# A nanobody against a Desulforhabdus amnigena peptidase

The target was a peptidase from the bacterium Desulforhabdus amnigena, or possibly one domain of it. The modelled binding site took in its N-terminal loop, a stretch of strand and loop with both hydrophobic and charged side chains, and a histidine-bearing helix with the loop that follows it. The binder was a nanobody of 122 residues.

Target sequence: MSTFWSRSIFATMQGTIWLYFTADVEHPVVELLESRLAGFFPCTVRLGEQIGLPKNAFVPSRGQYRASLVLQRLRELGPSGDFRLAIIGADLFEAGLNFVFGQADVLHRCAVISLKRLHMEYPGRPLTRGVFCHRVLTEAVHEIGHLAGLGHCPDPTCVMHFSNSLIDTDRKGPGFCKNCRSLFYKP

Starting nanobody: QVQLQESGGGLVQAGGSLRLSCAAAGRTFSIIAMGWFRQAPGKEREFVGTMRLGLGSTYYADSVKGRFIISRDNAKNTVYLQMNSLKPEDTAVYYCAALDVSSRLGQEPNYWGQGTQVTVSS

Co-folded model of the target and the binder:
Amino acid sequence: MSTFWSRSIFATMQGTIWLYFTADVEHPVVELLESRLAGFFPCTVRLGEQIGLPKNAFVPSRGQYRASLVLQRLRELGPSGDFRLAIIGADLFEAGLNFVFGQADVLHRCAVISLKRLHMEYPGRPLTRGVFCHRVLTEAVHEIGHLAGLGHCPDPTCVMHFSNSLIDTDRKGPGFCKNCRSLFYKP
Amino acid sequence: QVQLQESGGGLVQAGGSLRLSCAAAGRTFSIIAMGWFRQAPGKEREFVGTMRLGLGSTYYADSVKGRFIISRDNAKNTVYLQMNSLKPEDTAVYYCAALDVSSRLGQEPNYWGQGTQVTVSS
Repeated sequence: MSTFWSRSIFATMQGTIWLYFTADVEHPVVELLESRLAGFFPCTVRLGEQIGLPKNAFVPSRGQYRASLVLQRLRELGPSGDFRLAIIGADLFEAGLNFVFGQADVLHRCAVISLKRLHMEYPGRPLTRGVFCHRVLTEAVHEIGHLAGLGHCPDPTCVMHFSNSLIDTDRKGPGFCKNCRSLFYKP
Repeated sequence: QVQLQESGGGLVQAGGSLRLSCAAAGRTFSIIAMGWFRQAPGKEREFVGTMRLGLGSTYYADSVKGRFIISRDNAKNTVYLQMNSLKPEDTAVYYCAALDVSSRLGQEPNYWGQGTQVTVSS
């Protein structure tokens, strides 16, 4: 059709992904992301300074932070041409939603993920260190994938697949399908 | 929901230049690409160009390559189409379009503007 959206077959993602952690994030999570995240993107991964959350982003009646206000603060950190990912222990929501696992602001190259709901268990899936780390990596890769220009993927084993629940996150894992990888990673 | 508002259309002589603007409002944080389409009288709507917002890369239809440039103002959530060396065949209604995280590149845009008329006189 003449209305088909144009395809940018290859656009190399380059530069630095800066990681920012709130004080309540445990050290093994910091080590996990610092060591593993570079395997998924053609980028350098570096630690930024420890961050606090903006007090005006907290909604006491929800016990949650509004993700868009957290992102507004985050876009002011680090070099504007680099990518920024915040990892927080507190719970997130966005207008119209009960909660979010994370959110990306693609235009400003920043994203946030919350660890709060990644600790949950469901029947047949007890929480282990391995399960938790796998979830953390999956959500981090998913949000940075949005910064690379990827939308949601229909392949339920691709990291870009939309997660309605932790079951979806556990099924997909942190790996890109071939099609999604080719859109930001030049062979 | 995302709302797109084009502006900057008008009448211009062949060889001239014009800059279109597209301001995005609403859930703009989820937009992964913005771009331009056009529809000339009696013709099907055609692709003009796109920008991947996170990476900043652009891609253009062959008919406008080298003459049209997409740029952005991050603070205003606005994308521009700078049209140079305009020809009478560039006469069309120009539409801003956006793709959000719920879709993939290569799919139809999720959001469309109302369109702005560009008329290039000989």

All structures and outcomes here came from computation, not from experimental measurement. Each variant was compared with its parent, the best design up to that point. Numbering runs sequentially along each chain and follows no antibody scheme, and residues belong to the nanobody unless marked as the target's.

## CDR1 and the base of CDR3

The first variant was Phe29→Leu + Leu99→Ala. In CDR1, Phe29 had rested on target Glu94, Gln103 and Asp105 and made a backbone hydrogen bond with target Val106, while Leu99 in CDR3 had only grazed target Trp5. The calculation favored the pair, and this variant became the parent. Leu29 lay against target Ser68 and Asp105, Ala99 met target Phe4, and Arg52 lost its hydrogen bonds to the target backbone. Smaller side chains may have let the loops settle differently, but neither substitution could be credited separately.

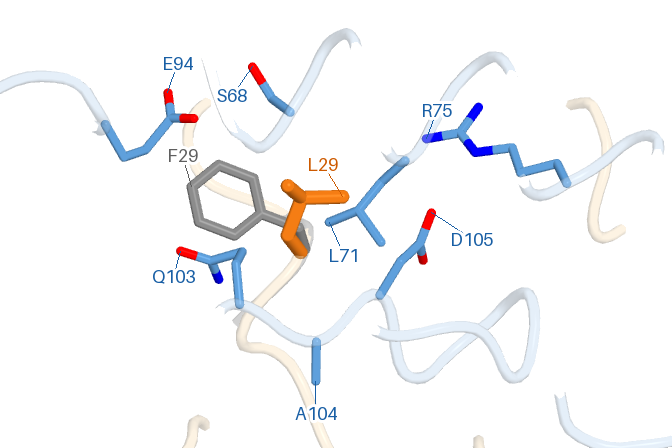
Phe29→Leu near target Ser68, Glu94, Gln103 and Asp105, with the old side chain in gray, the new one in orange and target residues in blue. Each close-up shows one of several predicted models, with close polar atoms joined by dashes; the text goes by what most predictions agree on, which may be fewer bonds.

## Along CDR2

Gly54→Val + Tyr59→Met changed two CDR2 positions. The backbone of Gly54 had hydrogen-bonded to target Arg109, and Tyr59 had leaned on target Trp5. This variant ranked far worse, and no reliable complex was modelled. A branched valine might have crowded the turn, or methionine might have been a poor stand-in for the ring.

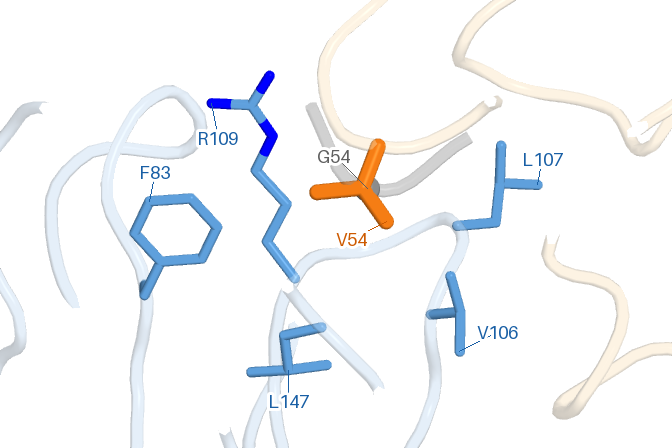
Gly54→Val among target Phe83, Val106, Leu107, Arg109 and Leu147.

Thr50→Asp put a charge at the start of CDR2, where threonine had touched target Phe4 and Trp5. The ranking hardly moved, and the parent was kept. Asp50 retained only the Phe4 contact, while Arg52 regained a hydrogen bond to the backbone of target Leu183. Threonine's contact with Trp5 was apparently dispensable, or its loss was offset.

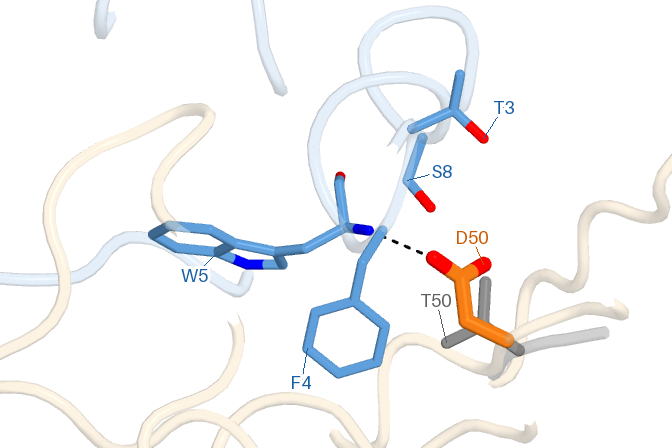
Thr50→Asp beside target Thr3, Phe4, Trp5 and Ser8.

Gly56→Pro replaced a CDR2 residue that had just brushed target Arg109. It was predicted to impair binding. Proline was equally peripheral, but neighboring Leu55 lost its backbone hydrogen bond to that arginine. Proline restricts backbone angles and has no amide hydrogen, so it probably disturbed the shape of the turn.

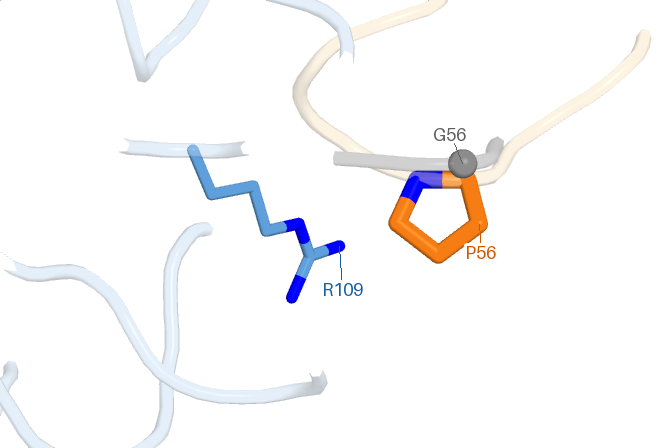
Gly56→Pro next to target Arg109.

## The surface facing the target's N-terminus

Met34→Thr + Ala97→Asn altered the end of CDR1 and the start of CDR3. Met34 had been in marginal contact with target Phe4, and Ala97 had sat against it. The calculation strongly disfavored the variant and gave no dependable binding pose. Both positions usually support the nanobody's core, so polar replacements may have unsettled the fold as well as the interface.

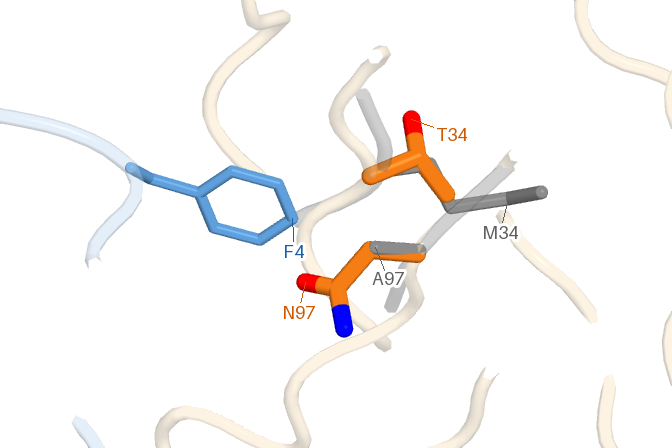
Met34→Thr + Ala97→Asn near target Phe4, with the variant laid onto the parent's pose.

In CDR3, Glu108→Val removed a charge that had skimmed target Ser2 and Thr3. Predicted binding was essentially unchanged, and the substitution was not retained. Valine made the same glancing contacts, suggesting that this edge position contributed little.

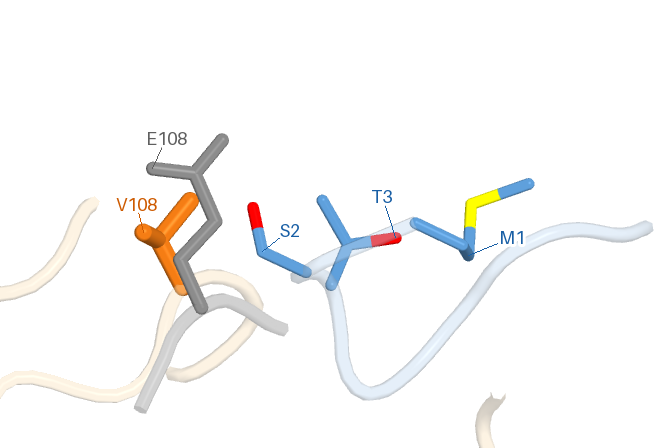
Glu108→Val alongside target Met1, Ser2 and Thr3.

## CDR2, CDR1 and their neighbors

Gly54→Ala added a single methyl group to the residue whose backbone bonded to target Arg109. It ranked worse. Ala54 kept that bond and gained contacts with target Val106 and Leu147, while Leu55 lost its own bond to the arginine. The turn may have needed glycine's small size or backbone freedom, which would also fit the earlier valine variant. Extra contacts did not guarantee a better design.

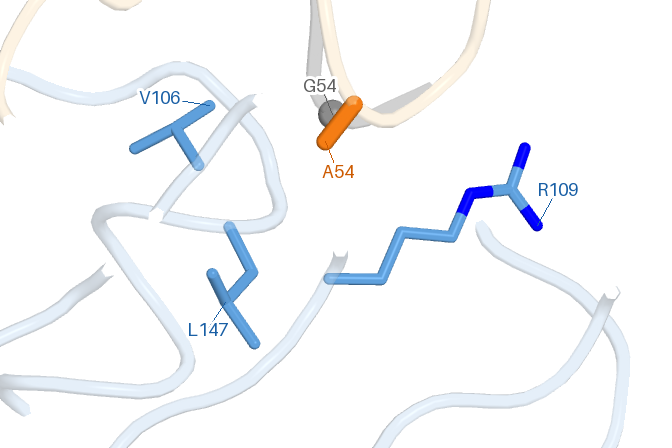
Gly54→Ala with target Val106, Arg109 and Leu147.

Ile32→Phe enlarged a CDR1 side chain that had nestled against target Val106 and Gly149. The predicted loss of binding was large, and the nanobody could no longer be placed with confidence. A rigid ring probably did not fit where the branched aliphatic chain had.

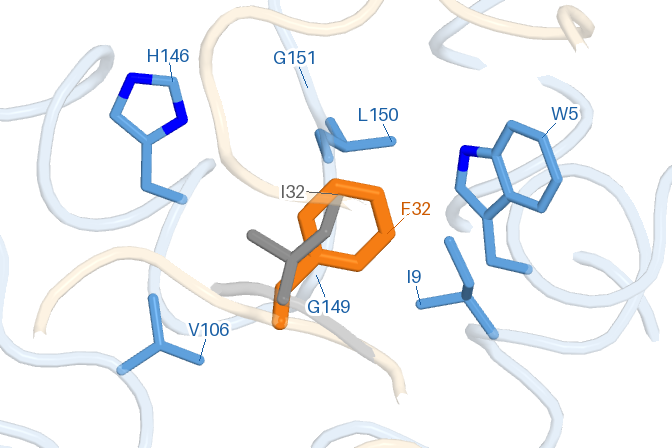
Ile32→Phe amid target Trp5, Val106, His146, Gly149 and Leu150.

Gly35→Tyr introduced a ring at the end of CDR1, where glycine had scarcely reached target Phe4. The variant ranked far below its parent. Tyr35 did contact target Trp5 and Ile9, but Phe37 lost target Thr3 and Leu55 lost its bond to target Arg109. The added bulk may have taken up room that the target's N-terminal loop needed.

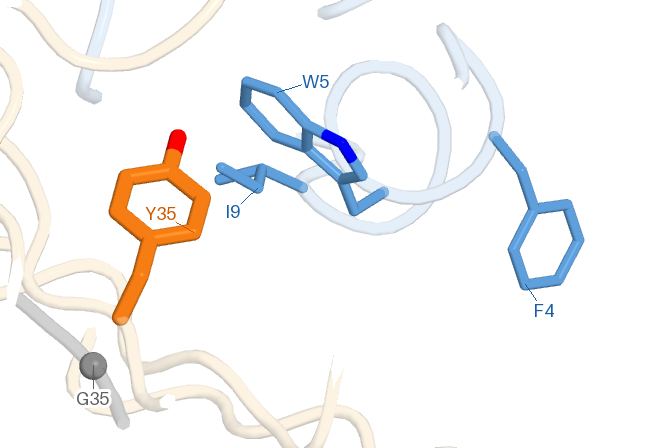
Gly35→Tyr facing target Phe4, Trp5 and Ile9.

Gly56→Lys returned to the CDR2 position on the fringe of target Arg109. The calculation was indifferent to it, so the parent stood. Lysine likewise made little contact, and gains and losses elsewhere seemed to balance. Since a long, charged side chain was tolerated, the earlier cost of proline more likely came from its backbone constraint than from its size.

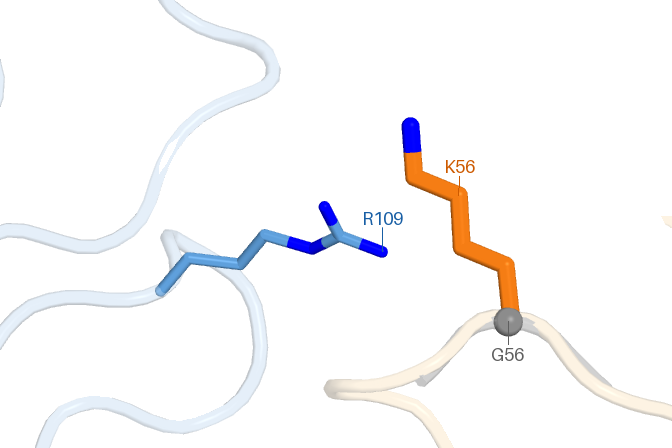
Gly56→Lys close to target Arg109.

## Around the target's Trp5

Thr50→Trp placed a large aromatic side chain where threonine had met target Phe4 and Trp5. It was predicted to improve binding and was carried forward. Trp50 lay against target Trp5. Elsewhere, Ile32 reached target Leu150, Arg52 contacted target Leu183, and Arg72 bonded to the backbone of target Leu107. The broad indole probably covered the aromatic patch more fully than threonine or aspartate could. Leu55 lost its bond to target Arg109 here too, so that loss alone was unlikely to explain the earlier setbacks.

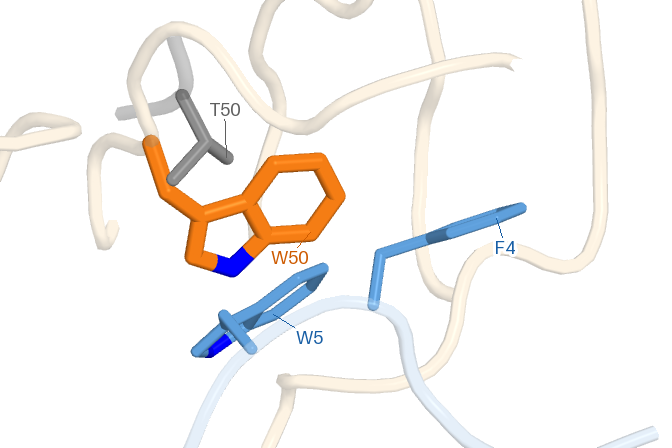
Thr50→Trp against target Phe4 and Trp5.

Gln107→Asn shortened a CDR3 side chain that had touched target Trp5 and Ile9. This variant ranked better and became the new parent. Asn107 kept Trp5 but no longer reached Ile9. The contacts offered no clear explanation, although a shorter amide may have fitted more comfortably beside the tryptophan.

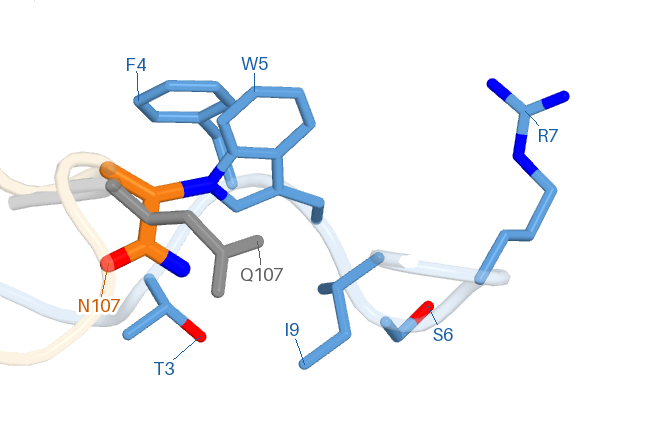
Gln107→Asn by the target's N-terminal loop, including Phe4, Trp5 and Ile9.

## Across the three CDRs

Arg27→Leu + Ile32→His made two changes in CDR1. Arg27 had been only lightly in touch with target Ala95, and Ile32 had rested on target Val106. The pair was heavily disfavored by the calculation. Leu27 found no stable partner, while His32 touched target Val106 and Leu150 and bonded to the backbone of target Gly149. Further away, Trp50 lost target Trp5 and Arg104 lost target Asn179. A ring at position 32 may again have displaced the binder, though Leu27 could have contributed.

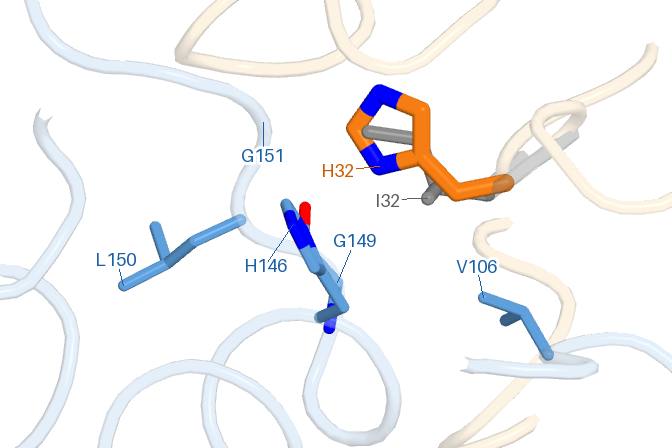
Ile32→His near target Val106, His146, Gly149 and Leu150.

Tyr59→Pro + Ser103→Tyr combined changes in CDR2 and CDR3. Tyr59 had contacted target Trp5 and hydrogen-bonded to the backbone of target Phe10, and Ser103 had made a backbone hydrogen bond with target Gly151. Binding was predicted to suffer greatly. Pro59 touched only target Ser8, and Tyr103 lost the Gly151 bond, engaging target Trp5 instead. Either the missing ring at 59 or a rearranged CDR3 could have been responsible.

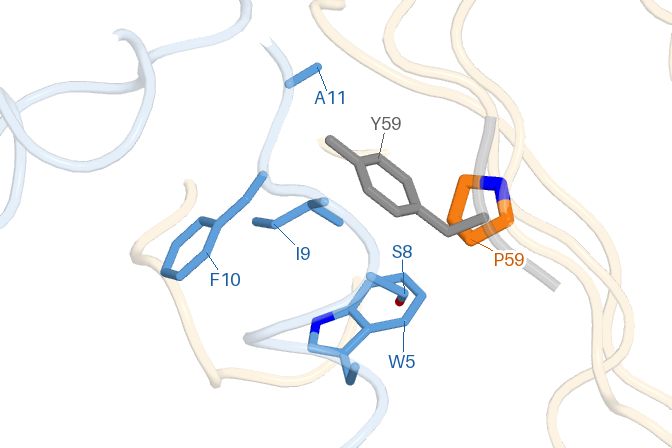
Tyr59→Pro beside target Trp5, Ser8, Ile9 and Phe10.

Tyr59→Phe removed just the hydroxyl from the side chain that had engaged target Trp5 and the backbone of target Phe10. It ranked level with the parent and was not adopted. Phe59 stayed on Trp5 without the hydrogen bond, which implied that the hydroxyl added little. The ring may have mattered more, although both variants lacking it carried a second substitution.

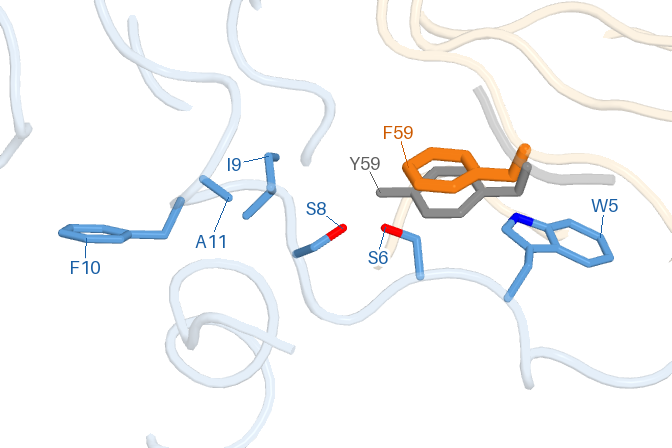
Tyr59→Phe with target Trp5, Ser8, Ile9 and Phe10.

Asn107→Phe offered an aromatic ring in place of the small CDR3 amide lying on target Trp5. The calculation disfavored it. Phe107 touched both target Trp5 and Ile9, as glutamine had. Both larger residues ranked below asparagine, suggesting that space here was limited.

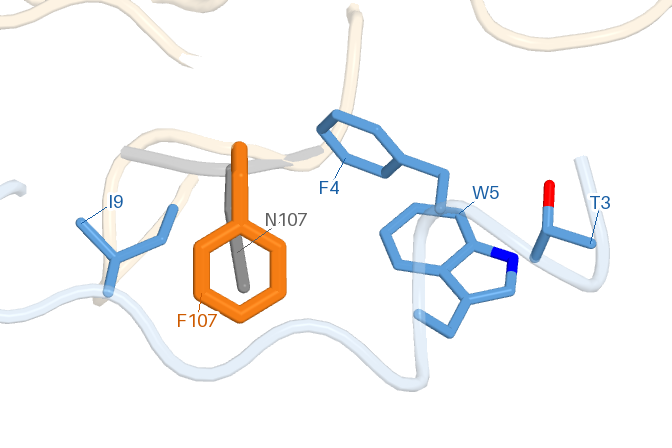
Asn107→Phe near target Thr3, Phe4, Trp5 and Ile9.

Leu53→Val + Ser103→Lys changed a CDR2 residue resting on target Leu107 and the CDR3 serine bonded to target Gly151. The variant ranked worse. Val53 kept Leu107 and added target Val106, whereas Lys103 lost the backbone bond and only grazed Gly151. A long side chain at 103 may have pulled CDR3 away, but the effect of valine could not be separated from it.

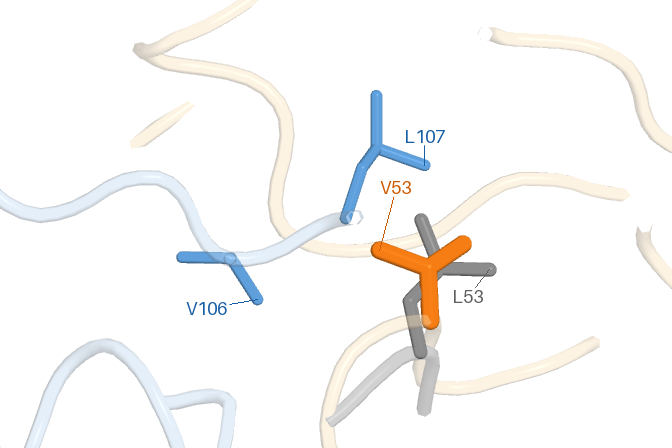
Leu53→Val next to target Val106 and Leu107.

## What the target wants from a binder

The best design carried Phe29→Leu + Thr50→Trp + Leu99→Ala + Gln107→Asn. It ranked far better than the starting nanobody, and its interface was predicted with confidence.

Final nanobody: QVQLQESGGGLVQAGGSLRLSCAAAGRTLSIIAMGWFRQAPGKEREFVGWMRLGLGSTYYADSVKGRFIISRDNAKNTVYLQMNSLKPEDTAVYYCAAADVSSRLGNEPNYWGQGTQVTVSS

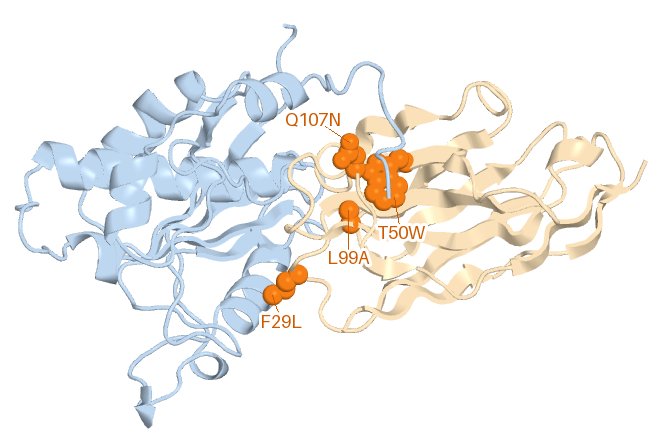
The whole final complex, with the target in pale blue, the nanobody in pale orange and the side chains that differ from the start as orange spheres.

The predictions favored an aromatic surround for target Phe4 and Trp5. Phe37, Phe47 and Trp50 met Phe4, while Trp50, Arg52, Tyr59 and Asn107 met Trp5. Position 50 did best with tryptophan, position 59 accepted either tyrosine or phenylalanine, and position 107 preferred a short amide.

Elsewhere, the best model used aliphatic side chains. Leu29, favored together with Ala99, lay on target Ser68, Leu71, Gln103 and Asp105. Ile32 met target Val106, Leu53 met target Leu107, and Leu55 reached target Met13, Phe83 and Ala148. Backbone hydrogen bonds joined Gly54 to target Arg109, and Val101, Ser103 and Arg104 to target Gly151 and His152.

The calculations argued against phenylalanine at 32 or 107, tyrosine at 35, proline at 56 and even an alanine in place of Gly54. Less certainly, because the substitutions came in pairs, they also discouraged histidine at 32, polar residues at 34 and 97, loss of the ring at 59 and large side chains at 103. Lysine at 56 and valine at 108 were tolerated without predicted gain.